The target is the tRNA threonylcarbamoyladenosine biosynthesis protein TsaE from Candidatus Uhrbacteria.

Target sequence (residues unprefixed): MKYFSSSSEETQKIAADFVSQLHGGETIALEGNLGSGKTTFVQGIARALGITNLVCSPTFTVLQSYKTNHETIHELIHIDAYRLRKPEDILNLGLEDWMGRDDVVLFIEWPQIVSGVHLESDYEIQFSEADSSGSRTITIQSI

Starting antibody Fv (heavy chain H: and light chain L:, each numbered sequentially): VH: QVQLVQSGAEVKKPGASVKVSCKAFGYTFTRHFIHWVRQAPGQGLEWVGWISVYFGITNYAQKFQGRVTMTRDTSISTAYMELSRLRSDDTAVYYCARNNFPNHALGIWGQGTMVTVSS VL: DIQMTQSPSSVSASVGDRVTIACRASESISIHLNWYQQRPGKAPQLLIYAASNLESGVPSRFSGSGSGTDFTLTINSLQPEDFATYYCQQSSSSRKTFGGGTKLEIK

A model of the two together, with the target as the first chain:
Amino acid sequence: MKYFSSSSEETQKIAADFVSQLHGGETIALEGNLGSGKTTFVQGIARALGITNLVCSPTFTVLQSYKTNHETIHELIHIDAYRLRKPEDILNLGLEDWMGRDDVVLFIEWPQIVSGVHLESDYEIQFSEADSSGSRTITIQSI
Amino acid sequence: QVQLVQSGAEVKKPGASVKVSCKAFGYTFTRHFIHWVRQAPGQGLEWVGWISVYFGITNYAQKFQGRVTMTRDTSISTAYMELSRLRSDDTAVYYCARNNFPNHALGIWGQGTMVTVSS
Amino acid sequence: DIQMTQSPSSVSASVGDRVTIACRASESISIHLNWYQQRPGKAPQLLIYAASNLESGVPSRFSGSGSGTDFTLTINSLQPEDFATYYCQQSSSSRKTFGGGTKLEIK
Repeated sequence: MKYFSSSSEETQKIAADFVSQLHGGETIALEGNLGSGKTTFVQGIARALGITNLVCSPTFTVLQSYKTNHETIHELIHIDAYRLRKPEDILNLGLEDWMGRDDVVLFIEWPQIVSGVHLESDYEIQFSEADSSGSRTITIQSI
Repeated sequence: QVQLVQSGAEVKKPGASVKVSCKAFGYTFTRHFIHWVRQAPGQGLEWVGWISVYFGITNYAQKFQGRVTMTRDTSISTAYMELSRLRSDDTAVYYCARNNFPNHALGIWGQGTMVTVSS
Repeated sequence: DIQMTQSPSSVSASVGDRVTIACRASESISIHLNWYQQRPGKAPQLLIYAASNLESGVPSRFSGSGSGTDFTLTINSLQPEDFATYYCQQSSSSRKTFGGGTKLEIK
């Protein structure tokens, strides 16, 4: 499914619609260059899940978790793998406390930066560069 | 056809270890978790733990911490559960089961492996 | 860990009856409750996931309901093949927990 967005509001609306397809337990891979709208999309996810605090990219912290006000999805895990170097770095994040929970959704930015890891996800979301008018394409694929 | 095929029955003495295998067929092994569930004779189901096949990350029930190790070999689509320092109350049928990704309802079960611990 | 309590521990019923089995969680698990049937000598089979969704191939006489801490499995028009033990299982937390089971005996 392809969407066009020319603003952060449009990006967050697309994200809110996507939340309606989630039930808990899903892993979502976010692909796109720096500044392509990945974090804005996660902010839209967070808002739709009833998270009112500002959601920031976890580039330096690698992982952030947020408790929600959603009926079936109680925690949002946001990972930015940009600074990870090897598969073992993922293992050291302590994911066992969130993996296996049916009431958690996991969003991973830059999932392919870690060489030699084939990440399986339920959805892959591609963010294009903005065109000359400031619009970008957001492509959501069920895997 | 999706299925899980487990190794055969084992008889062990107290203090020994047992390693049960669970070979997966008919699906992409790395897309799912493998859970281990045991059932002592005449008793209910008891969850032992899971392994994320993709990541190799594990989580175990509290009573098995320190005695159980779950591993996998993705080259042969096989998961393993090893239980050490066996006691007579470890006598049970041990099942492997696959989750219905993305949730952890267990939709596919192995046939079970009887492990008998006796002196 | 989340404790799961099933009631009754056993029930005796006739073919054609409506049977209801209860499952209670020690804390809220939202809808993340699954039901299994285990026939004697066989591996368990998934009946219901996420409180109310029938697994593929499960007869429509089975239904599930509930959320939070209180859940119910209902079997309408009991059949001879429904003689089995039924387990609930929470999947909300990372460490899974089964209920103690309910043995259904056909009169």

All structures and binding effects described here are computed predictions rather than laboratory measurements.

## Mutant 1: H:p.Phe101Arg

The binder with H:p.Phe101Arg is predicted to be a stronger hit than its parent, the starting design. In CDR-H3, phenylalanine merely rests against target Asp122, whereas arginine forms a salt bridge with it. Pairing the charges probably outweighs a few contacts lost elsewhere. This mutant becomes the parent.

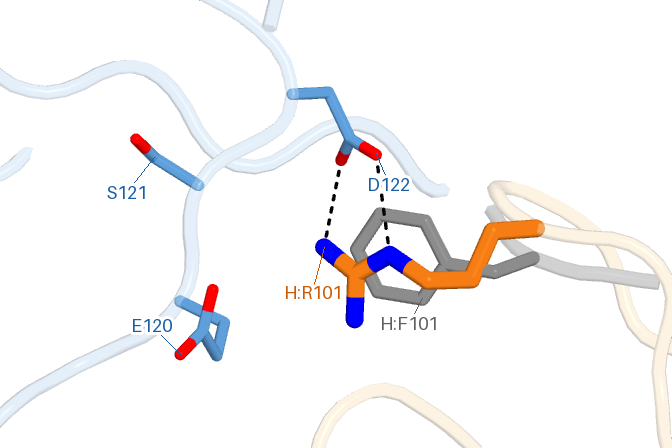
H:p.Phe101Arg, with the old side chain gray, the new one orange, and target Glu120, Ser121 and Asp122 blue. Throughout, dashed lines are the polar contacts of just the one model drawn; some don't hold up in repeat predictions, and the text doesn't count them.

## Mutant 2: H:p.His104Arg

The H:p.His104Arg change is predicted to hurt binding severely. This CDR-H3 histidine lies against target Gly100 and Asp102, and its backbone hydrogen-bonds to Asp102. The longer arginine may not fit, but the mutant cannot be placed reliably, so its contacts are unknown. The parent stays.

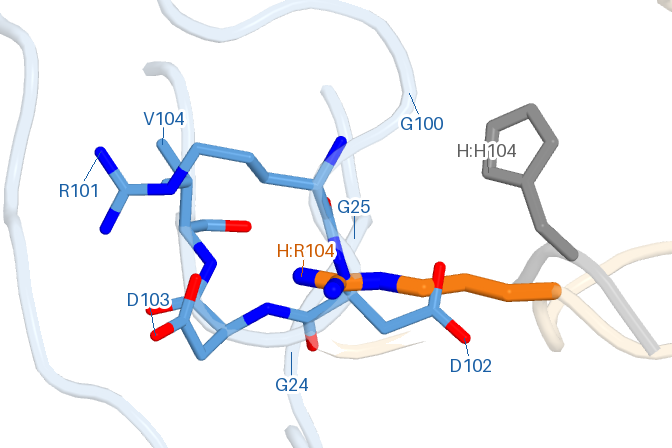
H:p.His104Arg, overlaid on the parent's pose near target Gly100, Arg101 and Asp102.

## Mutant 3: L:p.Ser91Gly

For this binder, L:p.Ser91Gly is expected to hinder binding greatly. The CDR-L3 serine hydrogen-bonds to target Asp102 through both backbone and side chain. Glycine removes the hydroxyl and may loosen the loop, though no dependable model of the complex emerges to confirm this. Serine is kept.

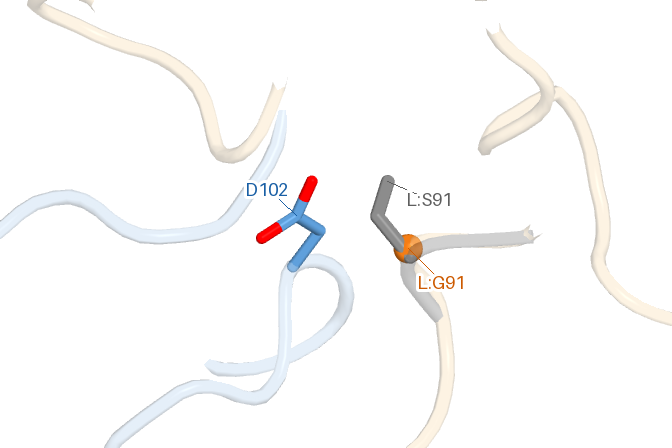
L:p.Ser91Gly, overlaid on the parent's pose beside target Asp102.

## Mutant 4: H:p.Phe55Leu

With H:p.Phe55Leu, the binder is a stronger predicted hit than the parent. The CDR-H2 phenylalanine spans a hydrophobic target patch of Ile90, Leu91, Leu95, Met99 and Leu119; leucine reaches only the last two. Meanwhile, H:Trp50 gains contact with Glu96, and H:Arg31 bonds to the Ser121 backbone. The smaller hydrophobe may let its neighbours settle more favorably. The swap is carried forward.

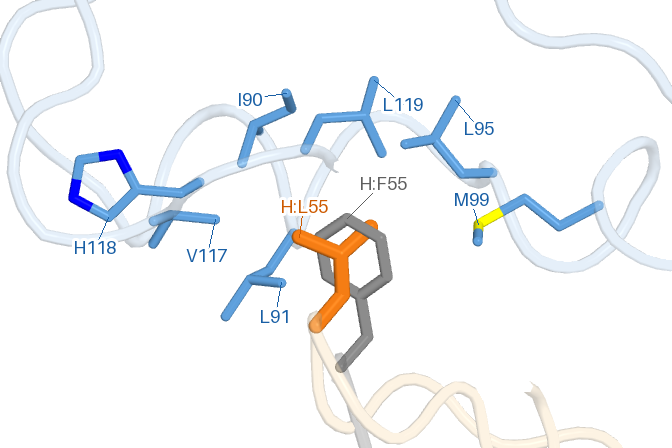
H:p.Phe55Leu with target Ile90, Leu91, Leu95, Met99 and Leu119.

## Mutant 5: L:p.Ser94Trp

The L:p.Ser94Trp change hurts predicted binding. In CDR-L3, serine hydrogen-bonds to the target backbone at Glu96 and Met99, while tryptophan instead leans on Asp97 and Arg101. H:Trp50 and H:Asn59 also lose their hold on Glu96, suggesting that the bulky ring disturbs its surroundings. The swap is dropped.

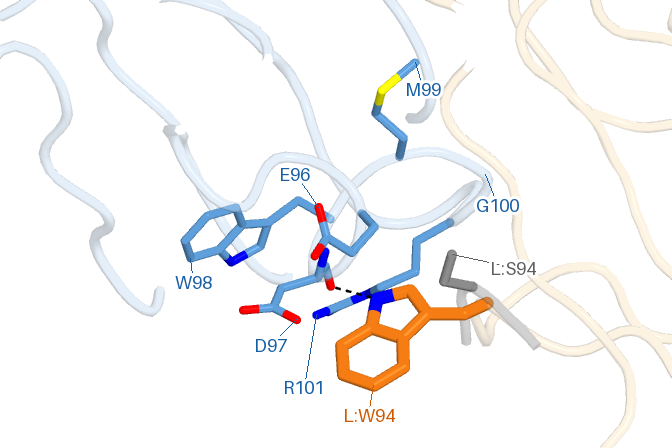
L:p.Ser94Trp beside target residues Glu96 through Arg101.

## Mutant 6: L:p.Ile31Leu

For this binder, L:p.Ile31Leu is modelled as binding-neutral. Both isomers touch target Thr72 from CDR-L1, so the branching seems unimportant, even though H:Tyr54 loses its packing against Leu119. The parent is unchanged.

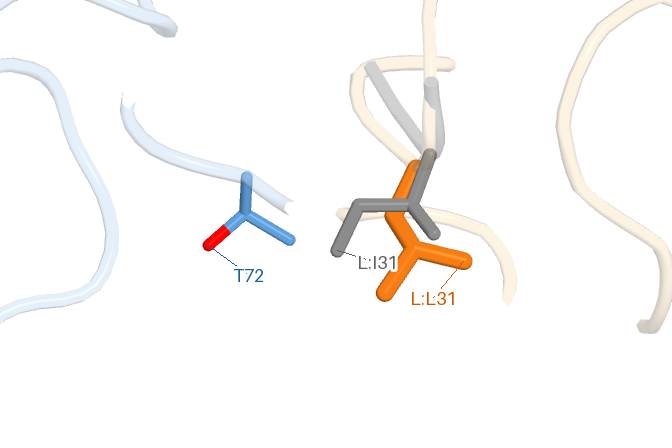
L:p.Ile31Leu next to target Thr72.

## Mutant 7: L:p.Ser93Asp

The binder with L:p.Ser93Asp is computed to be comparable to the parent. Either CDR-L3 residue only grazes target Gly100 and Arg101. An opposite charge nearby does not guarantee a salt bridge, and none forms here. Serine stays.

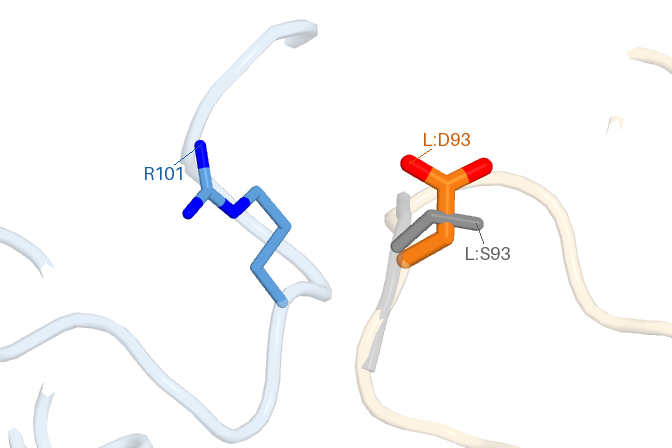
L:p.Ser93Asp near target Arg101.

## Mutant 8: H:p.Arg101Tyr

The H:p.Arg101Tyr change is predicted to hurt binding badly. Arginine offers a salt bridge to target Asp122 and a hydrogen bond to the Glu120 backbone. Tyrosine touches and hydrogen-bonds to Asp122, but a neutral hydroxyl apparently cannot stand in for the charge. Arginine is retained.

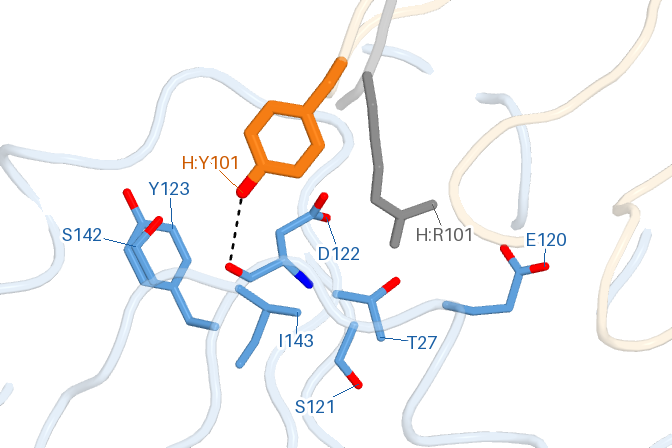
H:p.Arg101Tyr among target Thr27, Glu120, Asp122 and Tyr123.

## Mutant 9: H:p.Arg101Thr

For this binder, H:p.Arg101Thr hinders predicted binding. Threonine hydrogen-bonds to target Asp122 but gives up the salt bridge and the Glu120 backbone bond, again pointing to charge and reach. The contacts do not explain why it costs less than tyrosine. The parent stands.

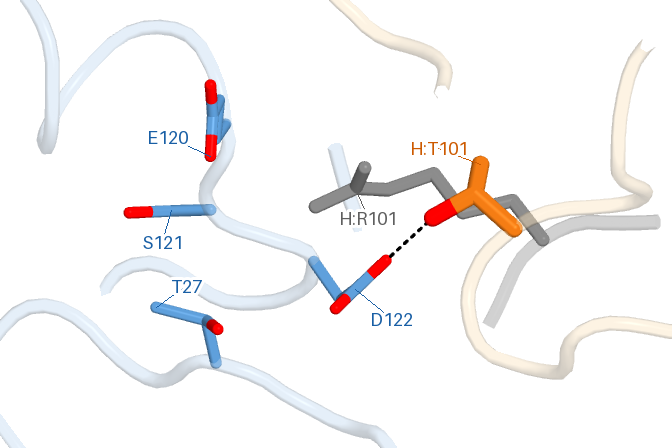
H:p.Arg101Thr with target Thr27, Glu120, Ser121 and Asp122.

## Mutant 10: H:p.Tyr54Ser

The binder with H:p.Tyr54Ser is expected to be a stronger hit than the parent. The CDR-H2 tyrosine lies along target Val117 through Glu120 and hydrogen-bonds to the His118 backbone. Serine keeps only that bond. Lost packing does not explain a gain; perhaps a small polar residue meets this loop with less strain. This mutant becomes the parent.

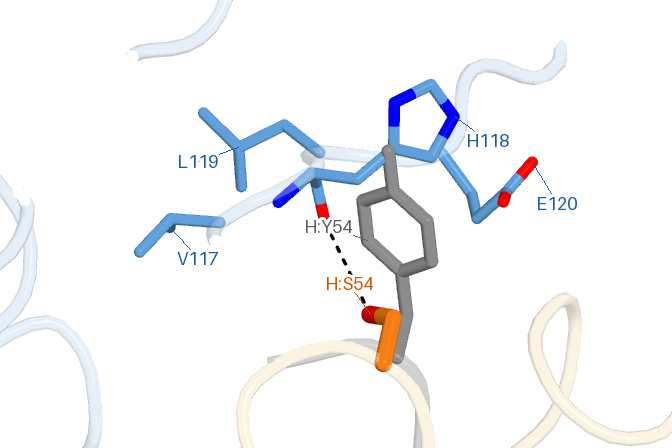
H:p.Tyr54Ser alongside target Val117, His118, Leu119 and Glu120.

## Mutant 11: H:p.Arg31Leu

The H:p.Arg31Leu change hurts computed binding. From CDR-H1, arginine forms a salt bridge with target Glu120 and bonds to the Ser121 backbone. Leucine can do neither and scarcely reaches Glu120, suggesting that this acidic loop favors a second positive partner. Arginine stays.

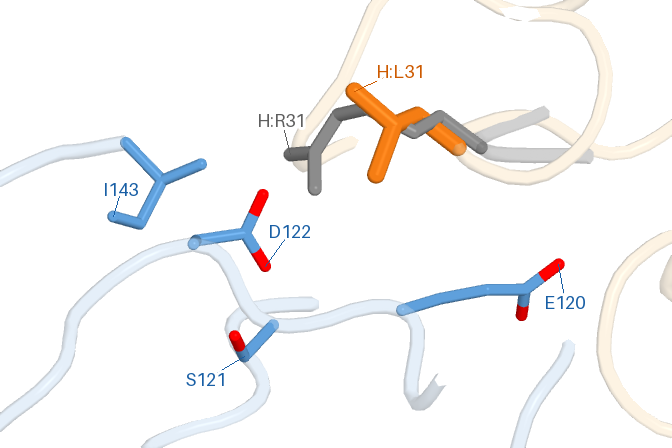
H:p.Arg31Leu near target Glu120, Ser121, Asp122 and Ile143.

## Mutant 12: H:p.Val53Thr

For this binder, H:p.Val53Thr is predicted to be binding-neutral. Neither residue makes lasting contact with the target, and their similar shapes probably leave CDR-H2 undisturbed. The swap is not adopted.

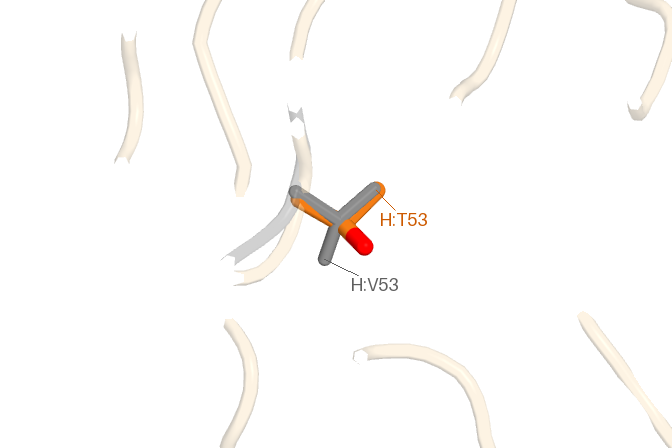
H:p.Val53Thr, with no target residue close enough to draw.

## Mutant 13: L:p.His32Arg

With L:p.His32Arg, the binder is modelled as a hit comparable to the parent. The CDR-L1 histidine bonds to the target Thr72 backbone and sits against Asp102 and Asp103. Arginine preserves these contacts and adds bonds to the His23 and Asp102 backbones, but L:Ser92 loses its own backbone bond to Asp102. Gains and losses may cancel, and histidine remains.

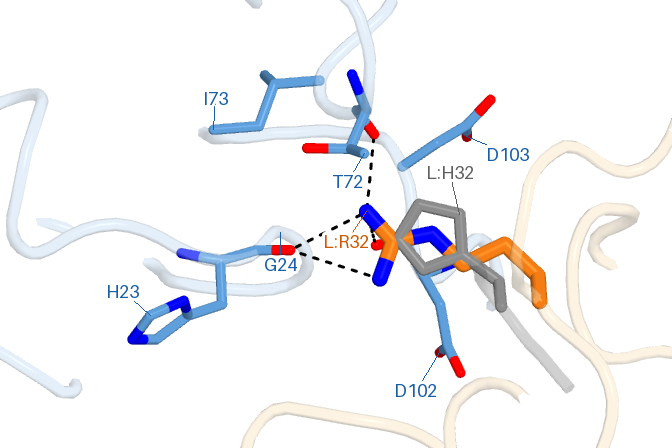
L:p.His32Arg among target His23, Thr72, Asp102 and Asp103.

## Mutant 14: L:p.Ser94Met

The L:p.Ser94Met change is neutral for predicted binding. Methionine trades serine's bonds to the target backbone for packing against Asp97, Trp98 and Arg101. Tryptophan loses the same bonds and fares worse, so that loss alone cannot decide the outcome. Methionine's flexibility, with new contacts from H:Phe33, H:Ile57 and H:His104, may compensate. The parent keeps serine.

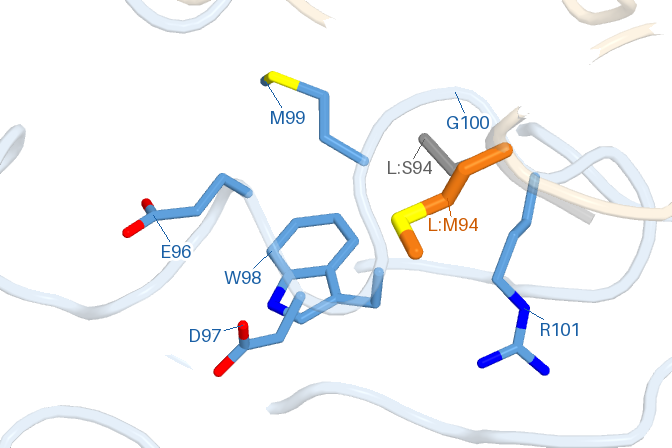
L:p.Ser94Met beside target residues Glu96 through Arg101.

## Mutant 15: H:p.Arg101Thr

For this binder, which now carries H:Ser54, H:p.Arg101Thr again hinders predicted binding. A hydrogen bond to target Asp122 replaces the salt bridge and the Glu120 contacts. The preference for arginine thus holds in both backgrounds, and it is kept.

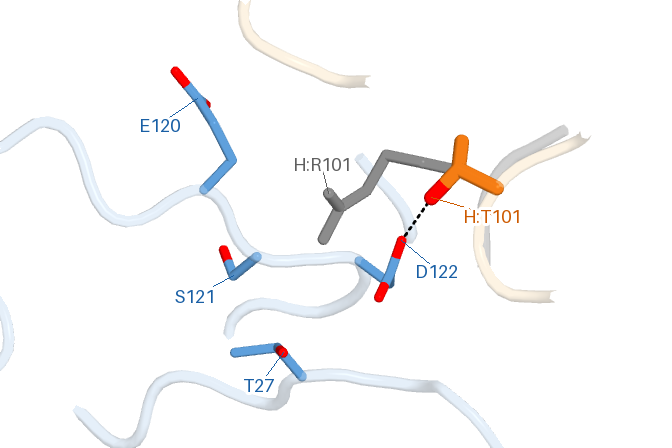
H:p.Arg101Thr near target Thr27, Glu120, Ser121 and Asp122.

## Mutant 16: H:p.Pro102Phe

The binder with H:p.Pro102Phe is a weaker predicted hit than the parent. Proline touches target Glu26; phenylalanine also reaches Asp122 and Tyr123 and bonds to Asp122 through its backbone. However, H:Arg101 shifts from Glu120 to Ile143, and H:Arg31 loses its Ser121 bond. Proline may hold CDR-H3 in a shape that suits both arginines, and it stays.

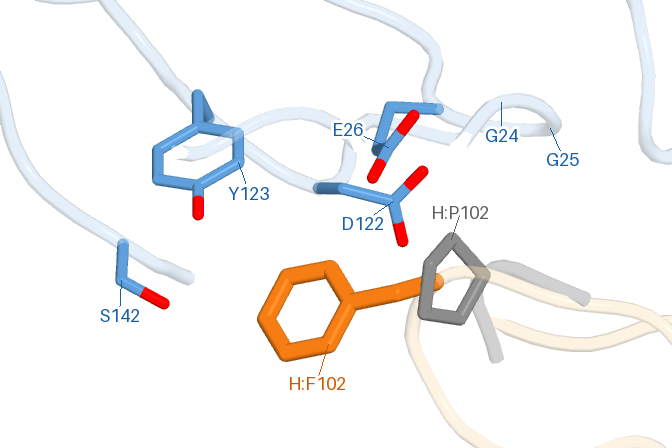
H:p.Pro102Phe with target Glu26, Asp122 and Tyr123.

## What the target favors

The best design is mutant 10, H:p.Phe101Arg/H:p.Phe55Leu/H:p.Tyr54Ser. Its interface is modelled with confidence, and it is predicted to bind far better than the start.

Its sequence: VH: QVQLVQSGAEVKKPGASVKVSCKAFGYTFTRHFIHWVRQAPGQGLEWVGWISVSLGITNYAQKFQGRVTMTRDTSISTAYMELSRLRSDDTAVYYCARNNRPNHALGIWGQGTMVTVSS VL: DIQMTQSPSSVSASVGDRVTIACRASESISIHLNWYQQRPGKAPQLLIYAASNLESGVPSRFSGSGSGTDFTLTINSLQPEDFATYYCQQSSSSRKTFGGGTKLEIK

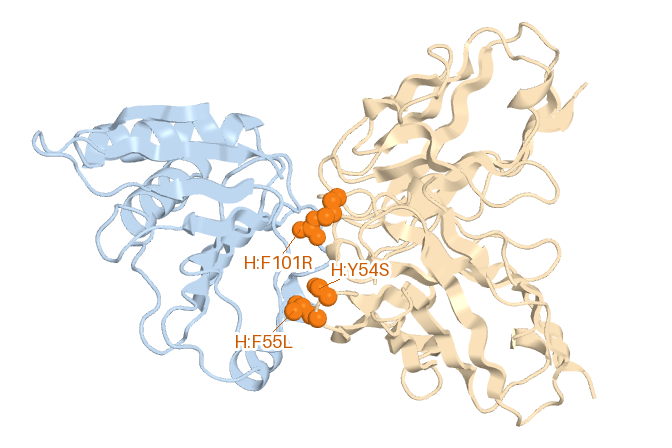
The whole final complex, with the target pale blue, the binder pale orange and side chains that differ from the start as orange spheres.

The predictions favor long, positive side chains at H:31 and H:101, facing target Glu120 and Asp122. Around target Met99 they favor a hydrophobic surface, with leucine preferred to phenylalanine at H:55 alongside the unvaried H:Phe33, H:Trp50 and H:Ile57. A small hydrogen-bonding residue suits H:54, opposite the His118 backbone. Target Asp102 is best served by keeping H:His104 and L:Ser91.

The models disfavor neutral replacements for either arginine, arginine at H:104, glycine at L:91, and large aromatic rings at H:54, H:102 or L:94. Against this target, matched charges and well-fitting side chains appear to matter more than added contact.